Mutating a nanobody against a Neisseriaceae phage associated protein

The surface covered by the nanobody combined a patch of aromatic and other nonpolar side chains with several acidic residues on a neighbouring strand and helix. It belonged to a phage associated protein from Neisseriaceae, of which the sequence used may be a single domain.

Target sequence: MSGLIRVYVVQSLNSGDFLCPYEGDVGFTPYLYRAGFFYNYEEAVETALEEIGQNFHVFGFWADQDKQVN

Starting nanobody: QVQLVESGGGLVQAGGSLRLSCTASGRTSIIGEMAWFRQAPGKERDRVSAISRDGDNTWYHDSVKGRFTISRDNAKNTVYLQMNSLKPEDTAVYYCAAKLVVARPGGDEYDYWGQGTQVTVSS

Predicted structure:
Amino acid sequence: MSGLIRVYVVQSLNSGDFLCPYEGDVGFTPYLYRAGFFYNYEEAVETALEEIGQNFHVFGFWADQDKQVN
Amino acid sequence: QVQLVESGGGLVQAGGSLRLSCTASGRTSIIGEMAWFRQAPGKERDRVSAISRDGDNTWYHDSVKGRFTISRDNAKNTVYLQMNSLKPEDTAVYYCAAKLVVARPGGDEYDYWGQGTQVTVSS
């Protein structure tokens, strides 16, 4: 039985870019399909506040976790 | 950038205890889950234990359950592995690893690794 997991994406309202992993750090991409996933809402907000400030949106959606590798 | 440094390894008699520490430095606010791995000579590297960023979720390999305890002090940017009732088969190089708080879709790899610390358990 495959499971769905709640994920979050963060978009800066200053630039329209999305937070993502970048060179071992948190960076930005203009492309939604390259946006990074947060698996905890509070972590997404905390990271957004540090990287962007107040002008951001957090979008939640469901993703398939059956491609996870342990 | 993040750097992880392990300490606390050494030689101990079977039945003894050790406490490993892993201190993170650099941009520590980007660190999510942290874990301990171990690798014995001629064996693959195996995950021993993991702990979520907030410390509320832990995972243990079956071979160490009840003997090892992972904990985390975010004020000190340090994760610990308390190893009790040590056995010769616990002998390995122990590595600290960390994931970024934000992940690539479909990715499940640890982004940062320490240099390792040797644990040797003599019978």

All structures and binding outcomes here were computed, and none was measured. Residues were numbered sequentially along each chain, not by an antibody scheme. Every mutation was made in the binder and judged against the incumbent, the best design up to that point. All three of the binder's recognition loops, CDR1, CDR2 and CDR3, touched the target at the start.

Round 1. The isoleucine 30 to glycine variant was predicted to be far less able to bind. In CDR1, Ile30 had rested against the target's Asp25 and Val26, and with glycine no reliable bound arrangement emerged. Losing the side chain probably removed nonpolar contact and loosened the loop.

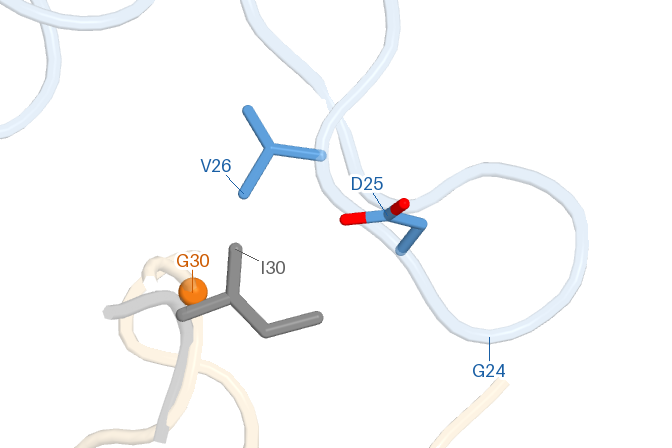
Isoleucine 30 to glycine beside target Gly24, Asp25 and Val26, with the old side chain gray, the new one orange and target residues blue, as in all close-ups. Dashes in these pictures mark polar contacts in a single prediction; some don't hold up in repeat predictions, and the text doesn't count them.

Round 2. Changing leucine 100 to lysine made the modelled hold much looser. This CDR3 leucine had lain against the target's Pro21, Gly24 and Asp25, whereas the variant could not be placed with confidence. Despite the nearby acid, the spot seemed to suit a hydrocarbon better than a charge.

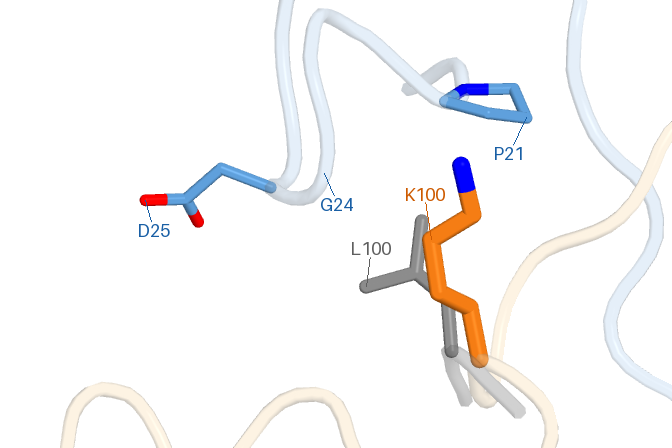
Leucine 100 to lysine, with target Pro21, Gly24 and Asp25.

Round 3. Introducing arginine 27 to tyrosine sharply lowered predicted binding. Arg27, in CDR1, had formed salt bridges with the target's Asp25 and Glu51. Tyrosine still touched Asp25 and hydrogen-bonded to Glu51, suggesting that the positive charge was what mattered between these acids.

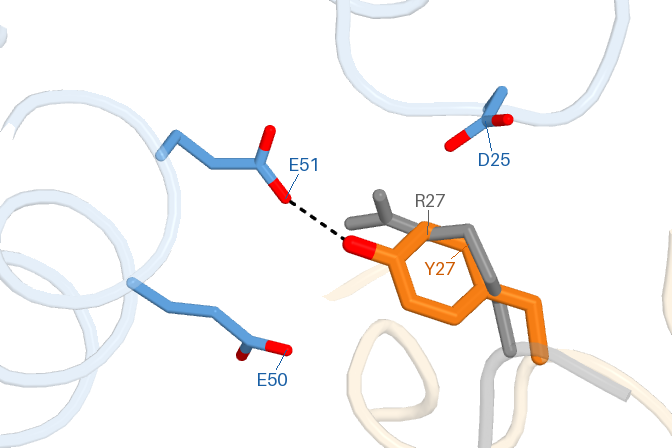
Arginine 27 to tyrosine, with target Asp25, Glu50 and Glu51.

Round 4. With alanine 103 to serine and arginine 104 to glutamine, computed binding came out about equal to the incumbent's. CDR3 position 103 kept its hydrogen bond to the target's Phe37, made between backbones, and Gln104 leaned on the target's Pro21 as arginine had. Neither contact apparently required the original side chain. The pair was not kept.

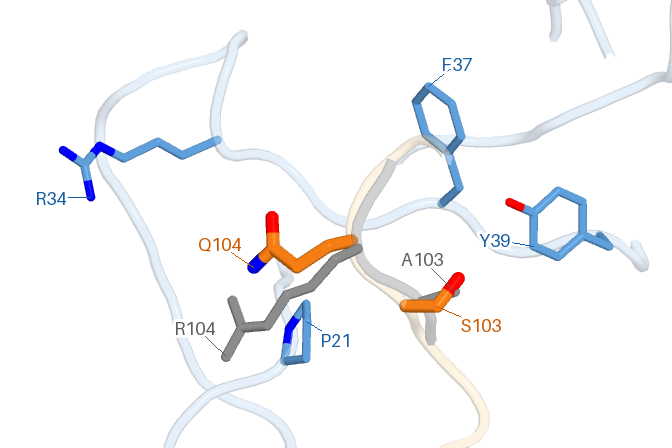
Alanine 103 to serine and arginine 104 to glutamine, with target Pro21, Arg34, Phe37 and Tyr39.

Round 5. The leucine 100 to phenylalanine form performed far worse than the incumbent in the prediction. Leucine's fit against the target's Pro21, Gly24 and Asp25 gave way to an uncertain placement of the whole binder. Being nonpolar seemed insufficient, and the ring may have been too bulky.

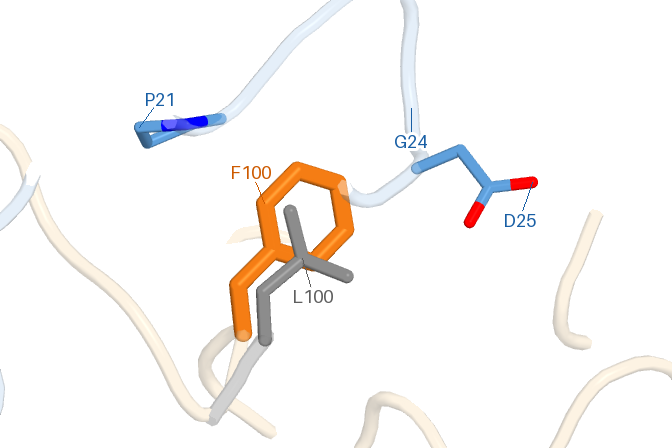
Leucine 100 to phenylalanine, with target Pro21, Gly24 and Asp25.

Round 6. The glycine 107 to serine variant was predicted to be better able to bind, and became the incumbent. Neither residue at this CDR3 position touched the target steadily, and the binder lost contacts from Ser29 to the target's Glu50 and from Val101 to its Glu43. The contacts did not explain the gain, though serine may have steadied the loop.

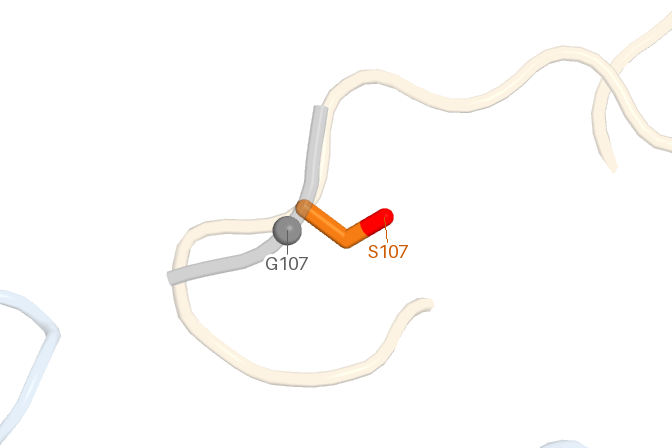
Glycine 107 to serine, with no target residue near enough to draw.

Round 7. Changing arginine 53 to lysine and valine 101 to asparagine loosened the modelled hold. In CDR2, Lys53 stayed against the target's Glu43 but lacked arginine's salt bridge to Glu46. In CDR3, Asn101 still met the target's Phe38 and traded nonpolar contact with Thr47 for a hydrogen bond. Either the lost ion pair or the added polarity could have been responsible.

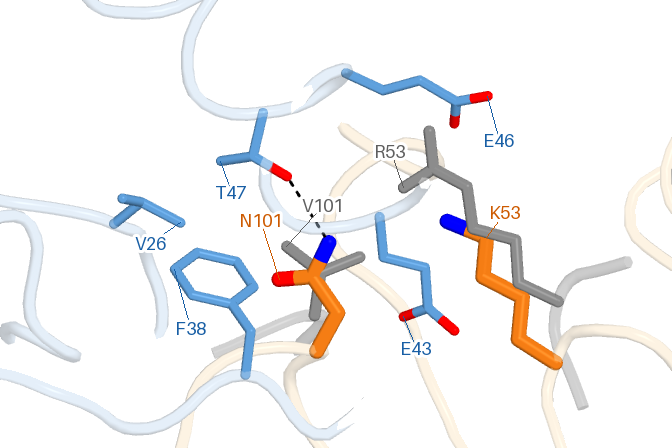
Arginine 53 to lysine and valine 101 to asparagine, with target Phe38, Glu43, Glu46 and Thr47.

Round 8. Introducing valine 102 to serine greatly lowered predicted binding. This CDR3 valine had nestled among the target's Cys20, Pro21, Val26, Gly36 and Phe38, and with serine no dependable complex was obtained. A small hydroxyl side chain was presumably a poor filling for so nonpolar a pocket.

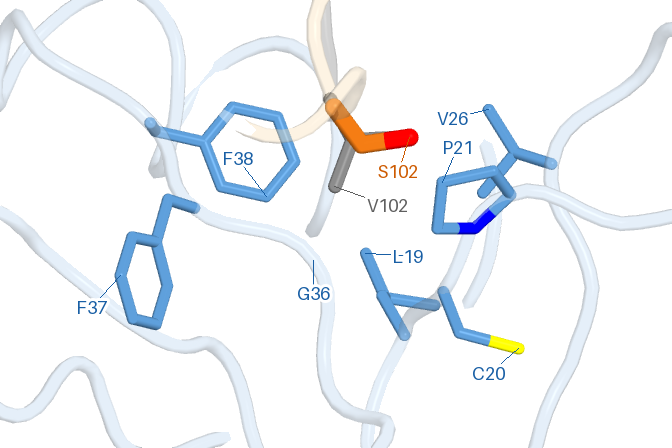
Valine 102 to serine, with target Cys20, Pro21, Val26, Gly36 and Phe38.

Round 9. With isoleucine 31 to leucine and valine 101 to isoleucine, computed binding came out stronger, and both were carried forward. CDR1 position 31 had no lasting target contact before or after. Ile101 kept the target's Phe38 and touched Glu43 instead of Thr47, while the binder's Ser29 regained its hydrogen bond to the target's Glu50. The larger side chain at 101 may have fitted better, but neither mutation was tested alone.

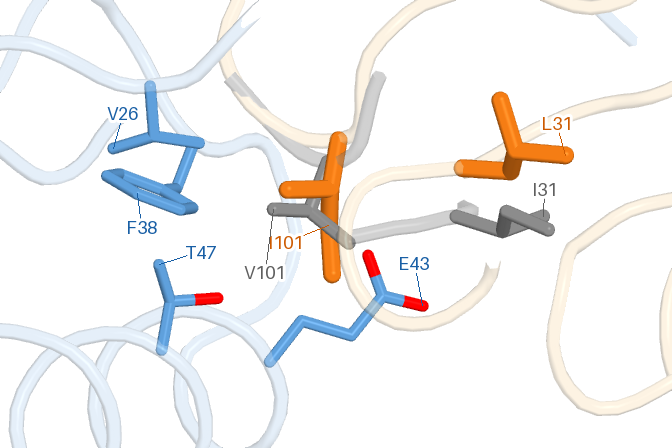
Isoleucine 31 to leucine and valine 101 to isoleucine, with target Val26, Phe38, Glu43 and Thr47.

Round 10. The form carrying isoleucine 101 to valine and proline 105 to leucine performed worse than the incumbent in the prediction. Val101 kept the target's Phe38 and Glu43 and added Thr47. In CDR3, Pro105 had touched only the target's Phe37, while leucine also reached Ala63, Gln65, Lys67 and Gln68. The wider contact did not explain the decline, which might have reflected lost proline rigidity or the smaller residue at 101.

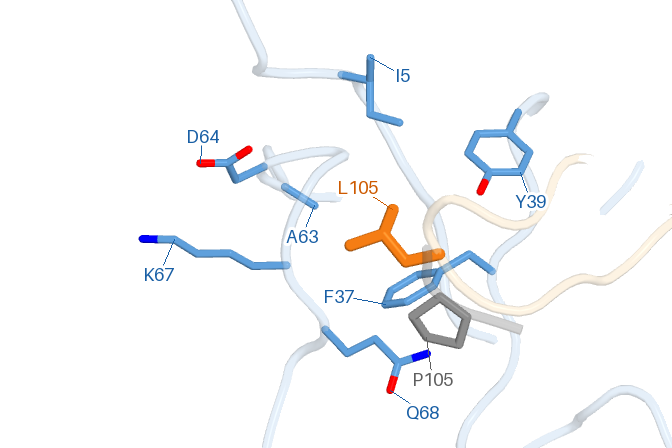
Proline 105 to leucine, with target Phe37, Tyr39, Ala63, Lys67 and Gln68.

Round 11. The glutamate 33 to alanine variant was predicted to be better able to bind, and took over as incumbent. Glu33, in CDR1, had made no steady contact, whereas alanine sat against Val69 and Asn70 at the end of the target chain. The binder's Ala50 also met Val69, and its Lys99 hydrogen-bonded to that residue's backbone. Removing a large acidic side chain probably let the tail settle, outweighing the new proximity of the binder's Asp54 to the like-charged target Glu43.

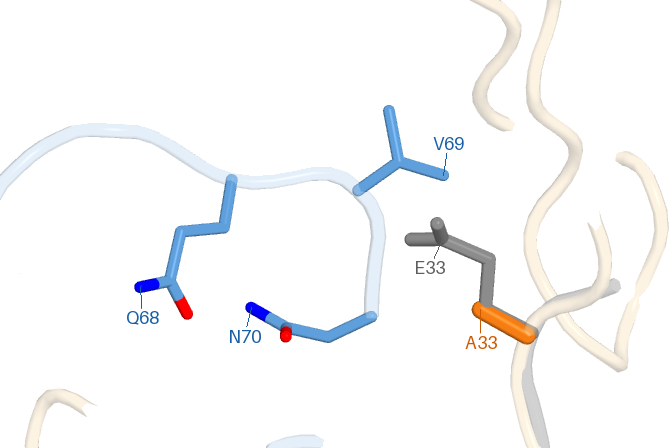
Glutamate 33 to alanine, with target Gln68, Val69 and Asn70.

Round 12. Changing leucine 100 to lysine, now in the new incumbent, again made the modelled hold much looser. Leucine had still covered the target's Pro21, Gly24 and Asp25, and lysine again left the binding mode unresolved. The mutations accumulated elsewhere did not compensate.

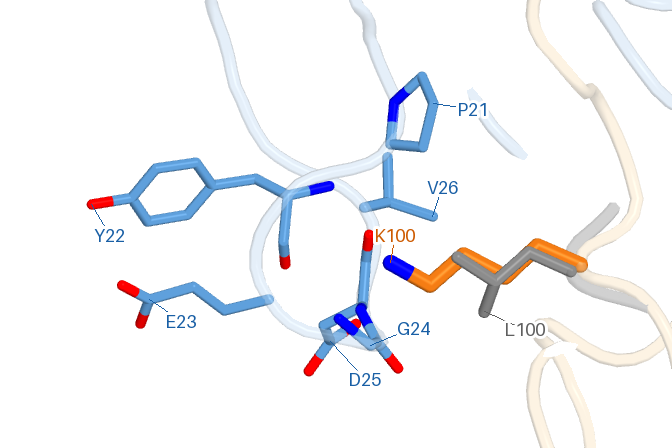
Leucine 100 to lysine, laid onto the earlier design's pose, with target Pro21, Gly24, Asp25 and Val26.

Round 13. Introducing leucine 100 to glutamine sharply lowered predicted binding. Glutamine touched the target's Asp25 and hydrogen-bonded to its backbone, but gave up Pro21 and Gly24. Taken with lysine and phenylalanine, this suggested that the site needed both leucine's shape and its nonpolar character.

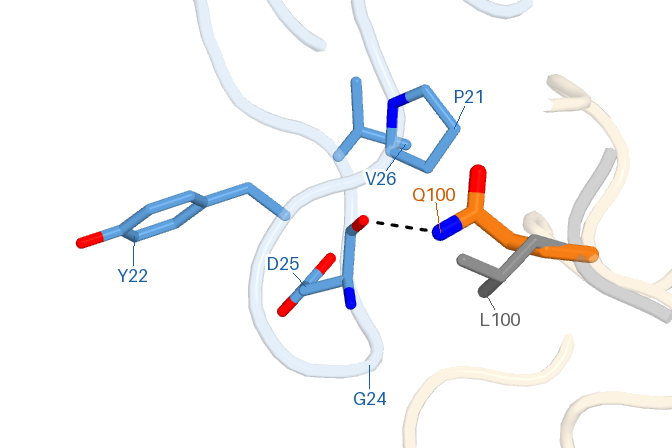
Leucine 100 to glutamine, with target Pro21, Gly24, Asp25 and Val26.

Round 14. With isoleucine 101 to proline, computed binding came out far weaker than the incumbent's. Proline met the same target residues, Phe38 and Glu43, although the binder's Ala33 lost the target's Val69. The local contacts did not account for the drop, but proline may have strained the backbone between Leu100 and Val102.

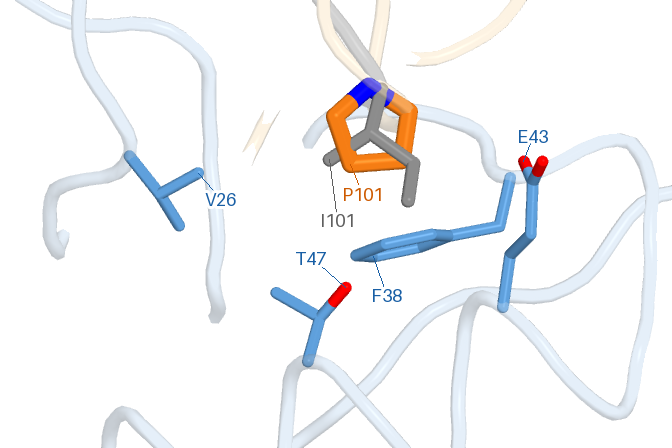
Isoleucine 101 to proline, with target Val26, Phe38, Glu43 and Thr47.

Round 15. The form combining isoleucine 101 to proline with valine 102 to isoleucine performed far worse in the prediction. Pro101 again met the target's Phe38 and Glu43, and Ile102 stayed in the pocket, gaining the target's Leu19 and losing Val26. Because proline alone had been very costly, this showed only that Ile102 did not rescue it.

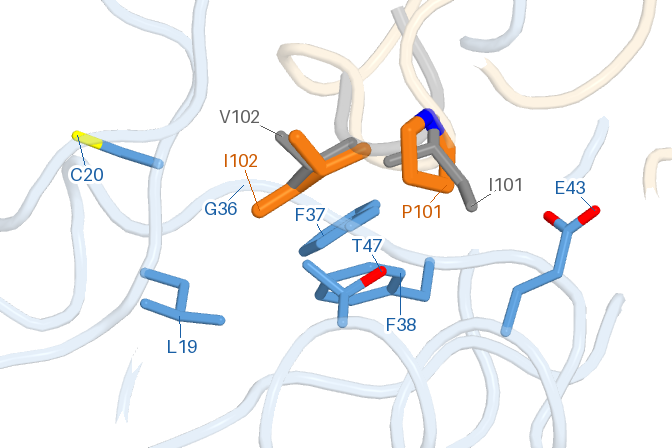
Isoleucine 101 to proline and valine 102 to isoleucine, with target Leu19, Cys20, Phe38 and Glu43.

Round 16. The isoleucine 30 to alanine variant was predicted to be far less able to bind. Alanine only grazed the target's Asp25 and Val26, on which isoleucine had rested. Since alanine is less flexible than glycine, missing bulk seemed the likelier cause of both losses.

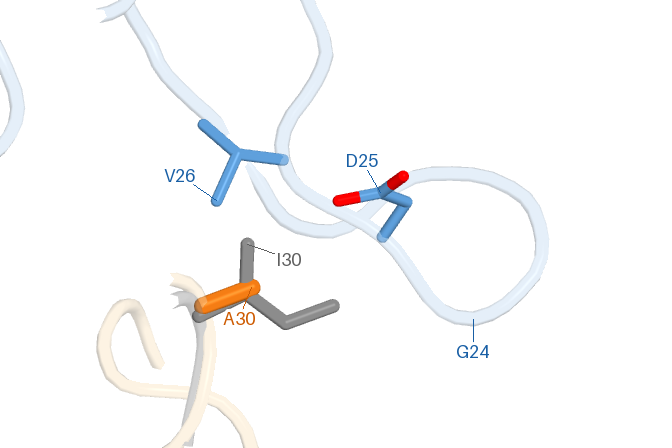
Isoleucine 30 to alanine, with target Gly24, Asp25 and Val26.

Round 17. Changing proline 105 to valine loosened the modelled hold. Valine kept the contact with the target's Phe37, but the binder's Gln1 and Ala33 slipped off the target's Asp25 and Val69, respectively. As leucine had also kept Phe37 in a weaker design, proline's value perhaps lay in shaping CDR3.

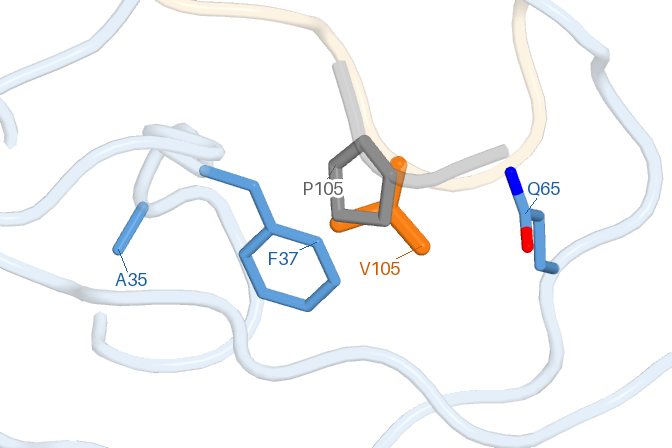
Proline 105 to valine, with target Ala35, Phe37 and Gln65.

Round 18. Introducing arginine 53 to asparagine and asparagine 57 to aspartate, both in CDR2, lowered predicted binding. Asn53 stayed on the target's Glu43 and added a hydrogen bond, and Asp57 moved from skimming the target's Val69 to resting on it. The binder's Ala33, however, lost both Val69 and Asn70. Added negative charge facing an acidic target may have hurt, but the two mutations could not be separated.

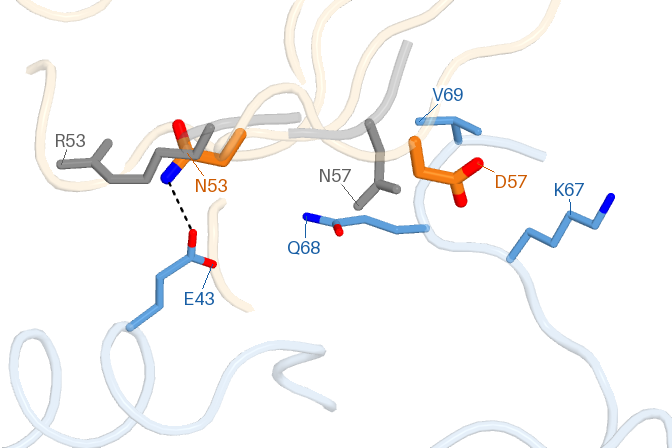
Arginine 53 to asparagine and asparagine 57 to aspartate, with target Glu43, Lys67, Gln68 and Val69.

Round 19. With isoleucine 30 to leucine and glycine 106 to alanine, computed binding came out weaker than the incumbent's. Leu30 kept the target's Asp25 but lost Val26. In CDR3, the backbone of Gly106 had hydrogen-bonded to the target's Gln65 and Gln68, whereas alanine made no stable contact, and the binder's Asp108 also left Gln68. Either loss could have contributed.

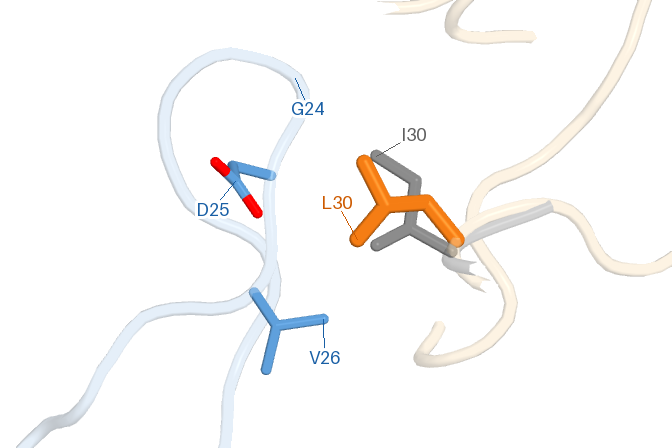
Isoleucine 30 to leucine, with target Gly24, Asp25 and Val26.

The best design overall was the incumbent from round 11, which carried isoleucine 31 to leucine, glutamate 33 to alanine, valine 101 to isoleucine and glycine 107 to serine. It was predicted to bind far better than the starting nanobody, with a confidently modelled interface.

Final nanobody: QVQLVESGGGLVQAGGSLRLSCTASGRTSILGAMAWFRQAPGKERDRVSAISRDGDNTWYHDSVKGRFTISRDNAKNTVYLQMNSLKPEDTAVYYCAAKLIVARPGSDEYDYWGQGTQVTVSS

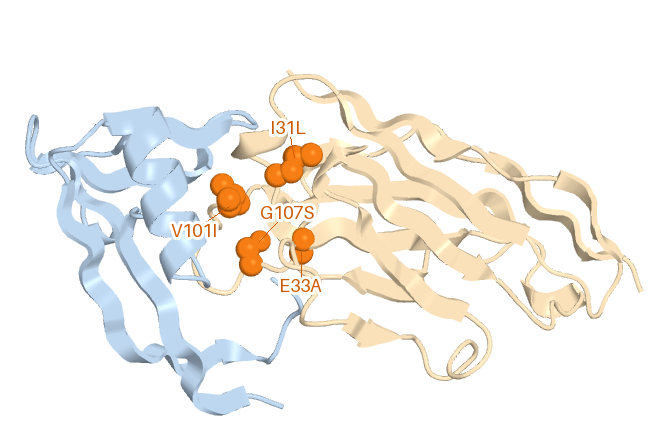
The whole final complex, with the target pale blue, the binder pale orange and side chains that differ from the start as orange spheres.

The predictions favored a closely fitting nonpolar core in the binder: Leu100 on the target's Pro21 and Gly24, Ile101 on its Phe38, Val102 in the pocket beside its Cys20, and Ile30 on its Asp25 and Val26. At the acidic edge they favored the binder's Arg27, bridging the target's Asp25 and Glu51, and more tentatively its Arg53. They also favored a small, neutral residue at binder position 33 to admit the target's tail, with Pro105, Ser107 and probably Gly106 in CDR3. Binder positions 103 and 104 tolerated the one pair of polar replacements tried. The changes to avoid were a charged, polar or aromatic residue at 100, proline at 101, serine at 102, a shortened side chain at 30 and loss of the charge at 27.